The surface in question belongs to a DUF4224 domain-containing protein from Dyella sp. An antibody Fv covers a strand near its N-terminus, the acidic start of the next helix, a neighboring pair of strands and part of the C-terminal tail. Every structure and binding effect here is a computational prediction, not a laboratory measurement.

Target sequence: MIHDALITADELAQVTGYDQDAALKRALTQAGIRWFPGKNGRPWTTISLINAAGGLKVLAQNDDGLYQGNIL

Starting binder: VH: QVQLQQPGAELVKPGASVKMSCKASGYTISKYGMTWVKQRPGQGLEWIGDIFPEYDVLNYNEKFKSKATLTVDTSSSTAYMQLRSLTSEDSAVYYCARLDTGERGSIYVMDYWGQGTSVTVSS VL: DIVLTQSPVSLAVSLGQRATISCRASESVVNVLLKRLYWYQQKPGQAPKLLIYRVSTLESGIPARFSGSGSRTDFTLTIHPVEADDVATYYCQQGFVLPVTFGGGTKLEIK

Modelled complex:
């Protein structure tokens, strides 16, 4: 079974600095990261989906605080 | 004050089912995840699964996928776990715990726990 | 599955001394985005209680004599100074890869 742990809007906001859901959705879309809009429209994704888009360095270029990423 | 209220004990017969409750107060139940954890007497902790109503996500530990069913009733602010086909291996304390959805910068953090329901399967 | 191995299984520590509890993960449970290693205290007859999240962040209301450290696969819970109220079993937990898993527990006693 593939284990694909959830990454929530609040976690993404903490790391990226985008504290509004609309900004998070735009950033994820611009980075090519697939995301889903939960029941209440709040975006979520997974480590696998971030990796498919090129990993954390794609997010680091959109947020200068995420450089030299670890294992994805 | 966040509280998770569970019944103290359930006595059940082998082969039967039990549905136990976890009543949430002090927060909106649909805004957080809920998880269930098994602890046999004198043993460690074992994750059963979780449900995140806001994200419409439901996960089971493969060991419990045919044993447990997790639901949430938002209108009564109550989470439920049903265990089926009970055997003596299912005798344990079962905890519900609230999962942080990222307010602490992390998810799967079990920040508030119920006091547990002791299930005894007697033959 | 990520296996968390705690050591020692039990330890006895004099009041006022340092207790050191190790948790080793079979795979990394941190990266630049996520720190999903947590610690819980369980006193006899009670539910577990959150002590530390994100490897080293102390939960509100937990005394500063508790601390967490570590990286990638090797993590430590430290209690200094040990007090009588700390008699409990301590568990690490990861949420990095499903299924969520716990360490086997470390029982702390006062000698």
């Amino acid at each position: 079974m593939i284990h694909d742990a959830l990454i929530t809007a609040d976690e993404l906001a903490q790391v990226t600095g985008y504290d509004q859901d609309a900004a998070l959705k735009r950033a994820l879309t611009q980075a090519g990261i697939r995301w889903f809009p939960g029941k209440n429209g709040r975006p979520w994704t997974t480590i696998s989906l971030i990796n498919a888009a090129g990993g954390l360095k794609v997010l680091a270029q959109n947020d200068d605080g995420l450089y030299q990423g670890n294992i994805l | 004050q966040v509280q998770l209220q569970q019944p103290g004990a359930e006595l059940v017969k082998p082969g039967a089912s039990v549905k136990m409750s976890c009543k949430a107060s002090g927060y909106t139940i649909s805004k957080y995840g809920m998880t269930w954890v098994k602890q046999r007497p004198g043993q460690g902790l074992e994750w059963i699964g979780d449900i995140f109503p806001e994200y419409d996500v439901l996960n089971y530990n493969e060991k419990f996928k045919s044993k447990a069913t997790l639901t949430v009733d938002t209108s009564s602010s109550t989470a439920y776990m049903q265990l089926r086909s009970l055997t003596s291996e299912d005798s344990a304390v079962y905890y519900c715990a609230r999962l942080d959805t990222g307010e602490r910068g992390s998810i799967y953090v079990m920040d508030y726990w119920g006091q547990g329901t002791s299930v005894t399967v007697s033959s | 599955d990520i296996v968390l191995t705690q050591s020692p299984v039990s330890l006895a520590v004099s009041l006022g001394q340092r207790a050191t509890i190790s948790c080793r993960a079979s795979e990394s449970v941190v990266n630049v985005l996520l720190k999903r290693l947590y610690w819980y205290q369980q006193k006899p007859g009670q539910a577990p209680k959150l002590l530390i999240y994100r490897v080293s962040t102390l939960e509100s209301g937990i005394p500063a004599r508790f601390s967490g450290s570590g990286s990638r696969t090797d993590f430590t819970l430290t209690i200094h100074p040990v007090e009588a109220d700390d008699v409990a079993t301590y568990y690490c937990q990861q949420g990095f890869v499903l299924p969520v898993t716990f360490g086997g527990g470390t029982k702390l006693e006062i000698k």

H: and L: mark the binder's heavy and light chains, and residues without a prefix are the target's. Numbering is sequential along each chain. Each variant is built on and compared with the baseline, the best design so far.

Do H:Tyr108Arg and L:Leu98Ile reduce the binder's affinity? Both original residues rest against Ala5, and the tyrosine also hydrogen-bonds to the Leu6 backbone.

Result: Yes, predicted affinity decreases. The variant has no reliable docked structure, so its contacts are unknown. Disturbing both of Ala5's partners may loosen the hold on this strand.

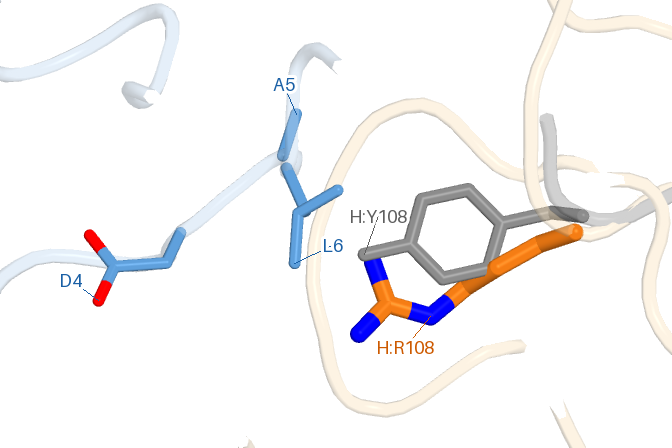
H:Tyr108Arg beside Asp4, Ala5 and Leu6, with the old side chain gray, the new one orange and the target blue. Throughout, dashed lines are the polar contacts of just the one model drawn; some don't hold up in repeat predictions, and the text doesn't count them.

Would H:Glu103Lys and H:Ile107Val make the binder better? The glutamate grazes Asp10 and Gln14, while the isoleucine lies against Leu6 and Thr8.

Result: Probably, yes, by a large predicted margin, and this becomes the baseline. H:Lys103 forms a salt bridge with Asp10, despite sitting near the positive Arg42, and H:Val107 meets Glu11. Elsewhere, H:Glu54 pairs with Arg42, though it also nears Asp10. Turning repulsion into attraction at 103 is a plausible explanation, but the valine may contribute too.

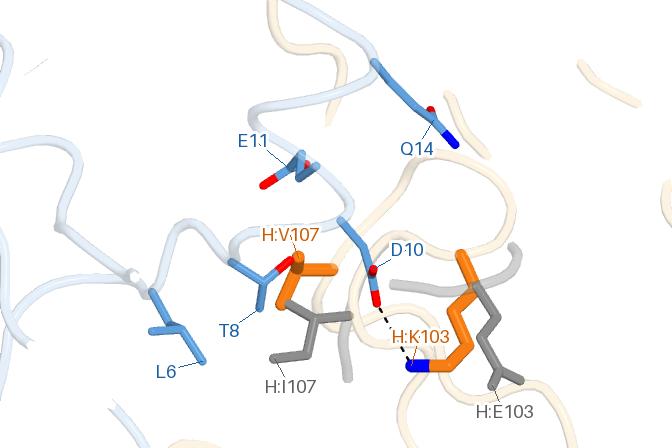
H:Ile107Val and H:Glu103Lys with Leu6, Thr8, Asp10, Glu11 and Gln14.

What is the net effect of H:Glu54Asp and H:Tyr108Trp? The glutamate makes that Arg42 salt bridge and a backbone hydrogen bond with Lys39. The tyrosine covers Ala5 and Leu6, bonding to the latter's backbone.

Result: A large net loss in predicted binding. The shorter aspartate keeps the Lys39 bond and engages Asn40, but gives up Arg42. Tryptophan covers the same residues without the hydrogen bond. Each loses a polar link, and either loss could matter.

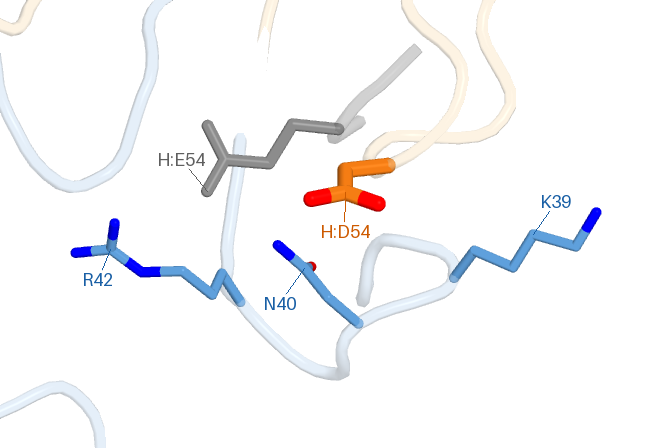
H:Glu54Asp near Lys39, Asn40 and Arg42.

Do H:Thr101Met and L:Val32Leu weaken binding? The threonine hydrogen-bonds to Asp10 and, through a backbone bond, to Thr8. The valine only brushes Tyr67 and Gly69.

Result: Yes, modelled affinity falls. Leucine sits more fully against Tyr67 and Gly69, while methionine keeps the Thr8 bond but has no hydroxyl to offer Asp10. The extra packing apparently fails to compensate.

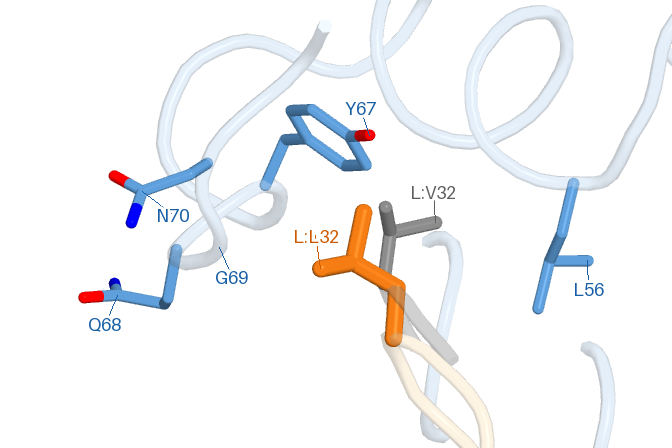
L:Val32Leu with Leu56 and the stretch from Tyr67 to Asn70.

Would H:Thr101Leu and L:Leu98Phe improve the binder? The threonine links Thr8 and Asp10, and the light-chain leucine lies along His3, Asp4 and Ala5.

Result: Probably not; the prediction looks worse. Position 101 again loses its Asp10 bond, phenylalanine drops the His3 contact, and the salt bridge between H:Glu54 and Arg42 disappears. A nonpolar side chain seems a poor neighbor for Asp10, though it may not be the only problem.

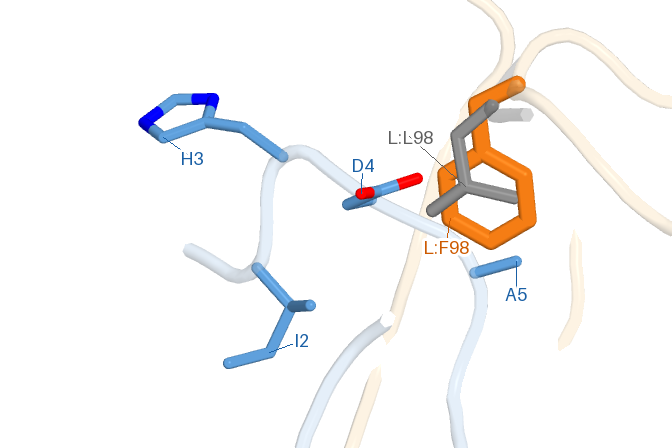
L:Leu98Phe beside Ile2, His3, Asp4 and Ala5.

How does binding change with L:Lys35Phe and L:Arg36Asn? The lysine has no lasting target contact. The arginine forms a salt bridge with Glu11 and hydrogen-bonds to the Leu6 backbone.

Result: A large net loss is predicted. Phenylalanine makes no stable contact either, and asparagine scarcely reaches Glu11. H:Thr101 and H:Lys103 also lose their bonds to Asp10. Arginine's length and charge probably anchor this region, although the change at 35 could affect loop shape.

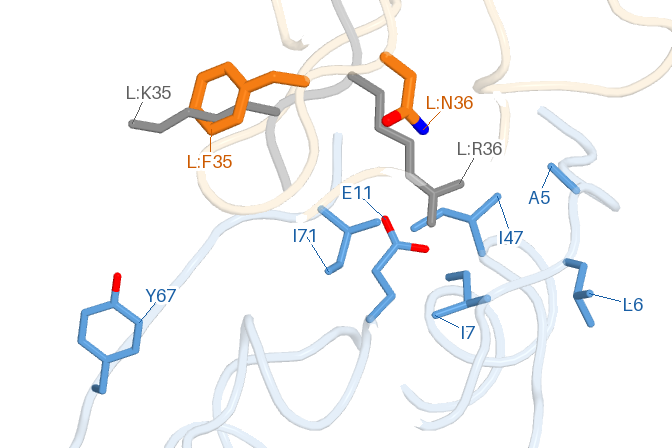
L:Arg36Asn and L:Lys35Phe, with target residues including Leu6, Ile7, Glu11 and Ile47.

Do H:Tyr108Lys and L:Leu33Ile lower affinity? The tyrosine holds Ala5 and Leu6 through packing and a hydrogen bond, and the leucine touches Val15.

Result: Yes, affinity is expected to drop. Isoleucine keeps Val15 and adds Leu56 and Ile71, but lysine merely skims Ala5, and H:Thr101 loses its Asp10 bond. Giving up the tyrosine's ring and hydroxyl likely outweighs the new hydrophobic contacts.

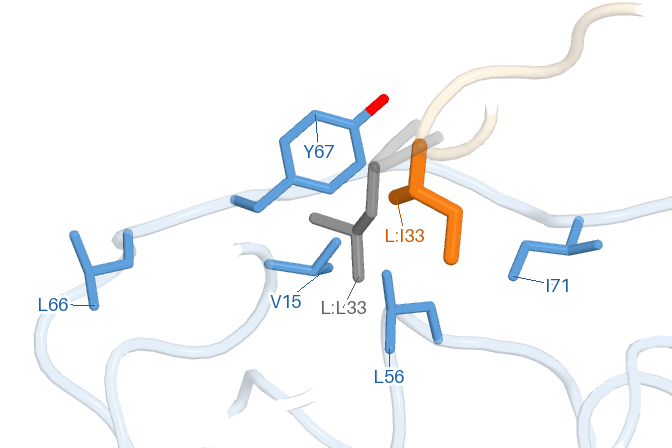
L:Leu33Ile among Val15, Leu56, Leu66, Tyr67 and Ile71.

Would H:Thr101His and H:Lys103Tyr be an improvement? Both current residues engage Asp10, one by a hydrogen bond and the other by a salt bridge.

Result: Probably not; predicted binding is weaker. Histidine retains only the backbone bond with Thr8. Tyrosine leans on Asp10 and gains a backbone hydrogen bond with Gln14, but carries no positive charge. Asp10 loses both polar partners, suggesting that contact alone does not satisfy it.

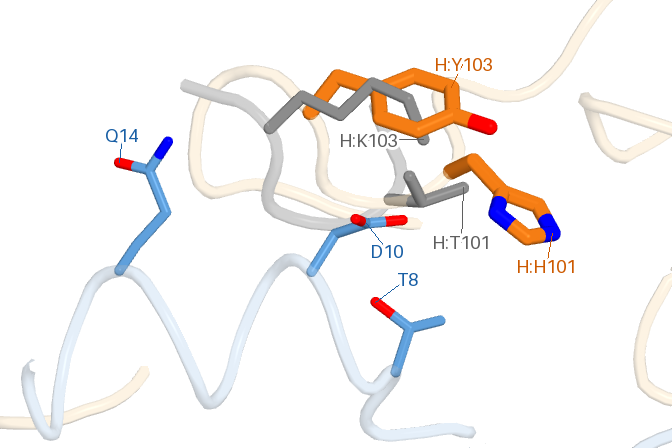
H:Thr101His and H:Lys103Tyr with Thr8, Asp10 and Gln14.

What do H:Asn59Arg and H:Gly105Thr do to binding overall? The asparagine has only a glancing contact with His3, as does the glycine with Gln14.

Result: A net gain in predicted binding, and both replacements enter the baseline. Arginine hydrogen-bonds to the Ile2 backbone and lies against His3, while threonine remains marginal to Gln14. L:Leu34 and L:Leu98 lose touch with Ile7 and His3, respectively. Arginine's reach toward the N-terminus is the likelier benefit, though it is not tested alone.

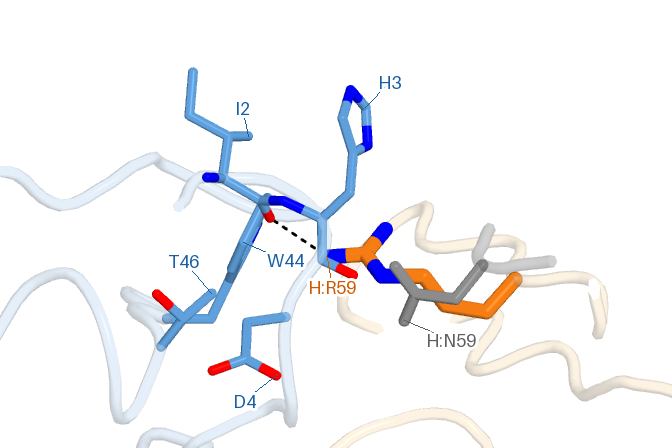
H:Asn59Arg near Ile2, His3, Asp4, Trp44 and Thr46.

Do H:Arg104Lys and H:Val107Gly reduce affinity? The arginine just grazes Gln14, and the valine now nestles against Thr8 and Glu11.

Result: Yes, predicted affinity falls sharply. No dependable binding arrangement emerges. Glycine removes a packing side chain and adds flexibility to the loop, which seems more disruptive than exchanging one peripheral positive residue for another.

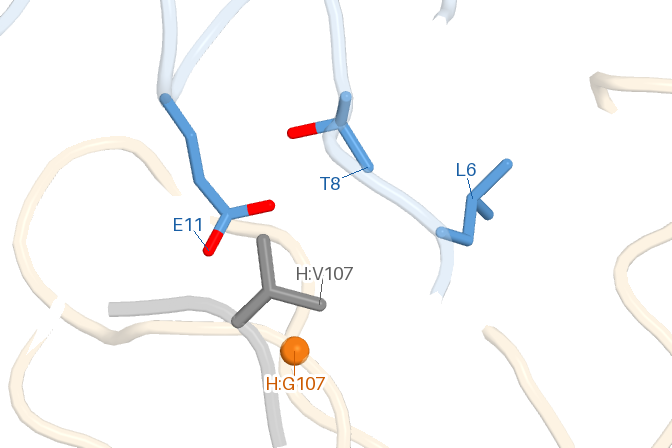
H:Val107Gly beside Leu6, Thr8 and Glu11.

Would H:Pro53Leu and H:Val107Lys make a better binder? The proline sits at the fringe of Lys39, and the valine contacts Thr8 and Glu11.

Result: Probably not; the prediction is far worse. The binder's placement becomes uncertain. Lysine might look like a partner for Glu11, but L:Arg36 already fills that role and space may be tight. Removing the proline could also reshape its loop.

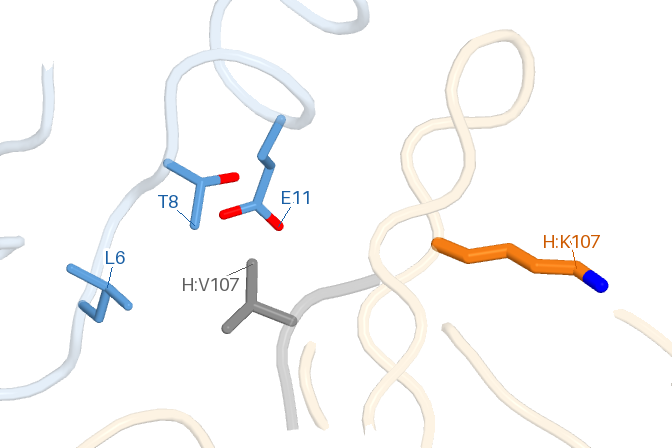
H:Val107Lys overlaid on the baseline pose, with Leu6, Thr8 and Glu11.

What is the net effect of H:Tyr55Thr and L:Leu34Trp? The tyrosine sits among Thr8, Ala9, Arg42 and Trp44 and hydrogen-bonds to the Ala9 backbone. The leucine touches Glu11 and Ile47.

Result: A large net loss in computed binding. There is no trustworthy complex to inspect. Threonine is probably too small to fill the tyrosine's niche, and tryptophan may crowd the leucine's.

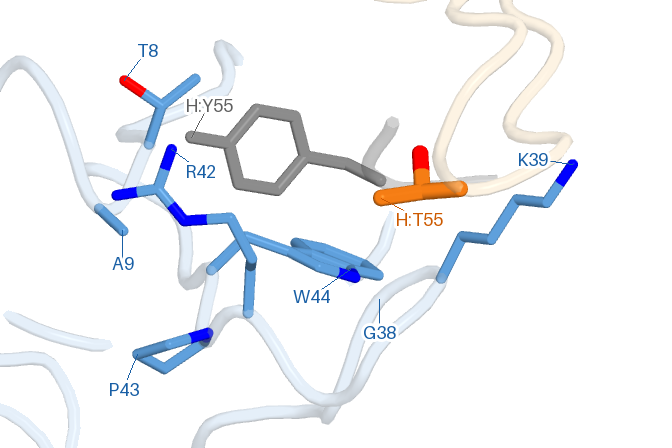
H:Tyr55Thr overlaid on the baseline pose, with target residues including Thr8, Ala9, Arg42 and Trp44.

Do H:Phe52Tyr and H:Lys103Asp cost affinity? The phenylalanine rests on Leu6. In this baseline, the lysine lies against Asp10 and makes a backbone hydrogen bond with Gln14.

Result: Yes, predicted affinity drops steeply. Tyrosine preserves the Leu6 contact, whereas aspartate hardly meets Asp10 and loses the Gln14 bond. Repulsion between the aspartates is the likely cause, consistent with the earlier gain when lysine replaces glutamate here.

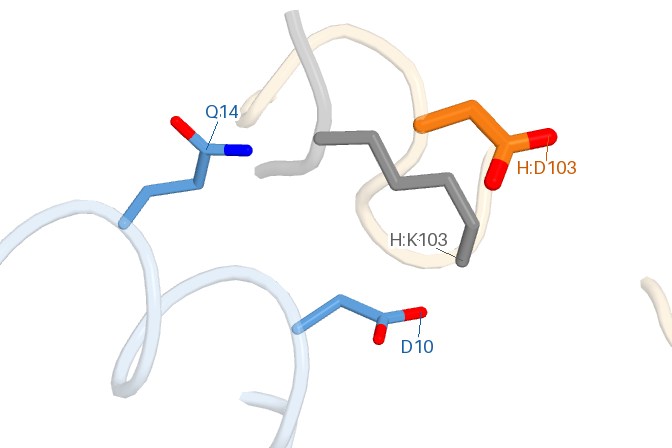
H:Lys103Asp with Asp10 and Gln14.

Would H:Tyr55Phe and H:Val107His help the binder? The tyrosine bonds to the Ala9 backbone from its niche by Arg42 and Trp44, and the valine fits against Thr8 and Glu11.

Result: Probably not; modelled binding looks much weaker. The complex is too uncertain to assign contacts. Phenylalanine keeps the ring but lacks the hydroxyl, while histidine brings a polar ring to a spot that seems to prefer branched aliphatic residues. Either could be responsible.

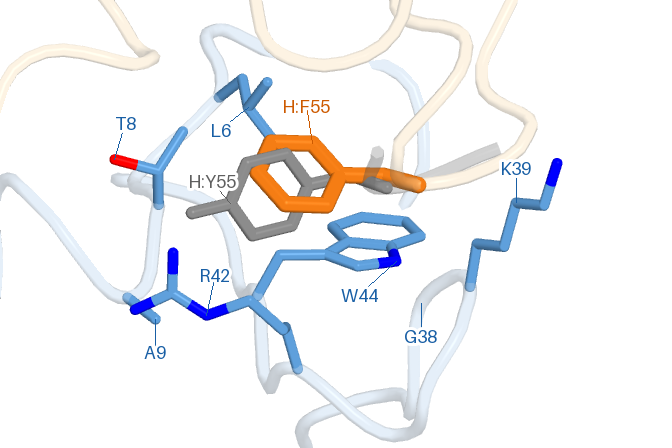
H:Tyr55Phe overlaid on the baseline pose, with target residues including Thr8, Ala9, Arg42 and Trp44.

Where do H:Arg59Ser and H:Gly102Leu leave binding? The arginine engages the Ile2 backbone and His3, and the glycine makes a backbone hydrogen bond with Gln14.

Result: At a large predicted net loss. Serine still bonds to Ile2 but gives up His3. Leucine loses the Gln14 bond and only brushes Asp10, while its neighbors H:Thr101 and H:Lys103 release Thr8 and Asp10, respectively. That spreading damage suggests the loop needs glycine's small size or backbone freedom.

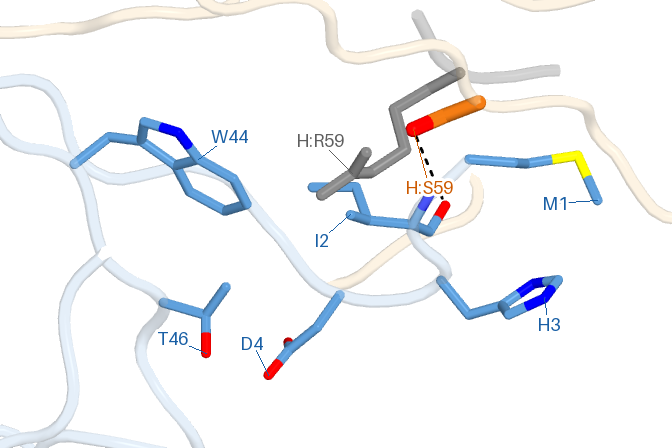
H:Arg59Ser with Met1 through Asp4, Trp44 and Thr46.

Do H:Gly102Asn and L:Arg36Gly reduce affinity for the target? The glycine bonds to Gln14, and the arginine ties Glu11 to the Leu6 backbone.

Result: Yes, a large decrease is predicted. The variant finds no convincing way to dock. Glycine at L:36 can make neither of arginine's side-chain bonds, and asparagine at H:102 may strain the loop, so the effects cannot be separated.

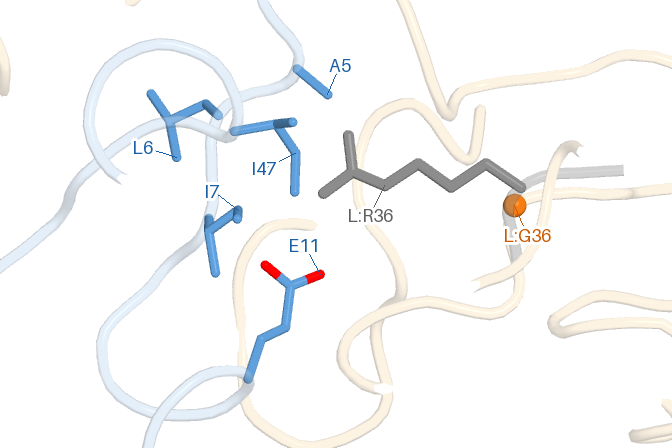
L:Arg36Gly near Ala5, Leu6, Ile7, Glu11 and Ile47.

Would H:Val109Leu and L:Leu33Phe make the binder better? The valine has no persistent target contact, and the leucine now touches Val15 and Ile71.

Result: Probably, yes; predicted binding improves, and both replacements are kept. Phenylalanine retains Val15 and Ile71 and adds Asn70, although H:Tyr55 loses its Ala9 backbone bond. The broader ring may cover this largely hydrophobic patch more fully. H:Leu109 makes no steady contact, so any contribution from it is probably indirect.

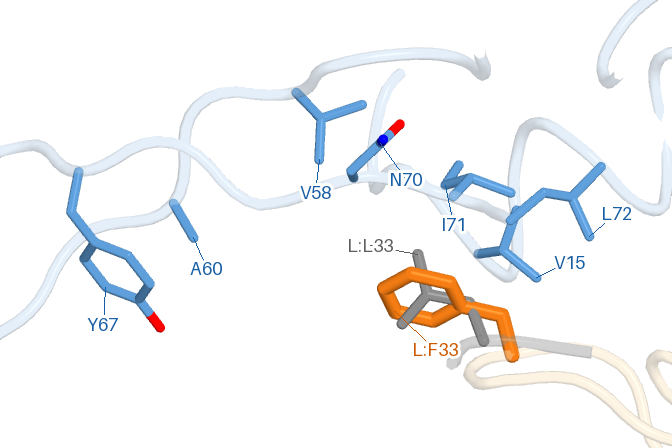
L:Leu33Phe with target residues including Val15, Tyr67, Asn70, Ile71 and Leu72.

That variant is the best overall, predicted to bind far better than the start, with a confidently modelled interface. It carries H:Asn59Arg, H:Glu103Lys, H:Gly105Thr, H:Ile107Val, H:Val109Leu and L:Leu33Phe.

Final binder: VH: QVQLQQPGAELVKPGASVKMSCKASGYTISKYGMTWVKQRPGQGLEWIGDIFPEYDVLRYNEKFKSKATLTVDTSSSTAYMQLRSLTSEDSAVYYCARLDTGKRTSVYLMDYWGQGTSVTVSS VL: DIVLTQSPVSLAVSLGQRATISCRASESVVNVFLKRLYWYQQKPGQAPKLLIYRVSTLESGIPARFSGSGSRTDFTLTIHPVEADDVATYYCQQGFVLPVTFGGGTKLEIK

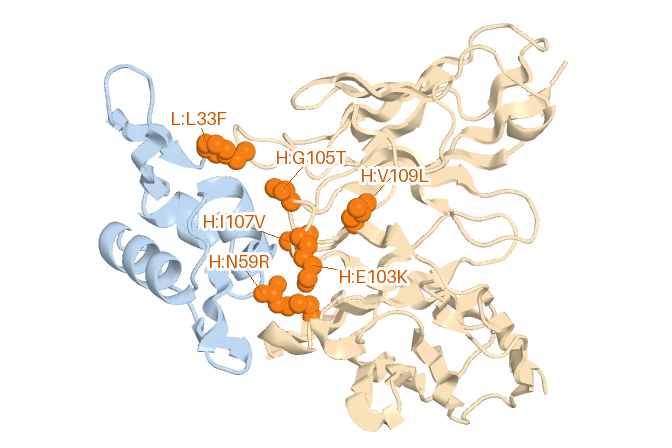
The whole final complex, with the target pale blue, the binder pale orange and side chains that differ from the start as orange spheres.

So what does this target want? Replacements come in pairs, so individual preferences remain inferences, but the predictions favor positive and hydrogen-bonding partners for its acidic helix. Asp10 suits lysine at H:103 and threonine's small hydroxyl-bearing side chain at H:101. Glu11 suits arginine at L:36, with compact hydrophobic neighbors such as H:Val107 and L:Leu34.

Along the N-terminal stretch, they favor partners that both pack and hydrogen-bond to the target's backbone: H:Tyr108 at Ala5 and Leu6, H:Arg59 from Ile2 to Asp4, and L:Leu98 at Asp4 and Ala5. The niche by Arg42 and Trp44 suits tyrosine at H:55, with a glutamate at H:54 long enough to reach Arg42. The patch around Val15 and Ile71 accommodates an aromatic ring at L:33.

The predictions argue against an acid at H:103, added bulk at H:101 or H:Gly102, glycine or large polar residues at H:107, and giving up either tyrosine or L:Arg36. Extra hydrophobic contact at the edge does not appear to repay a lost polar anchor at the center.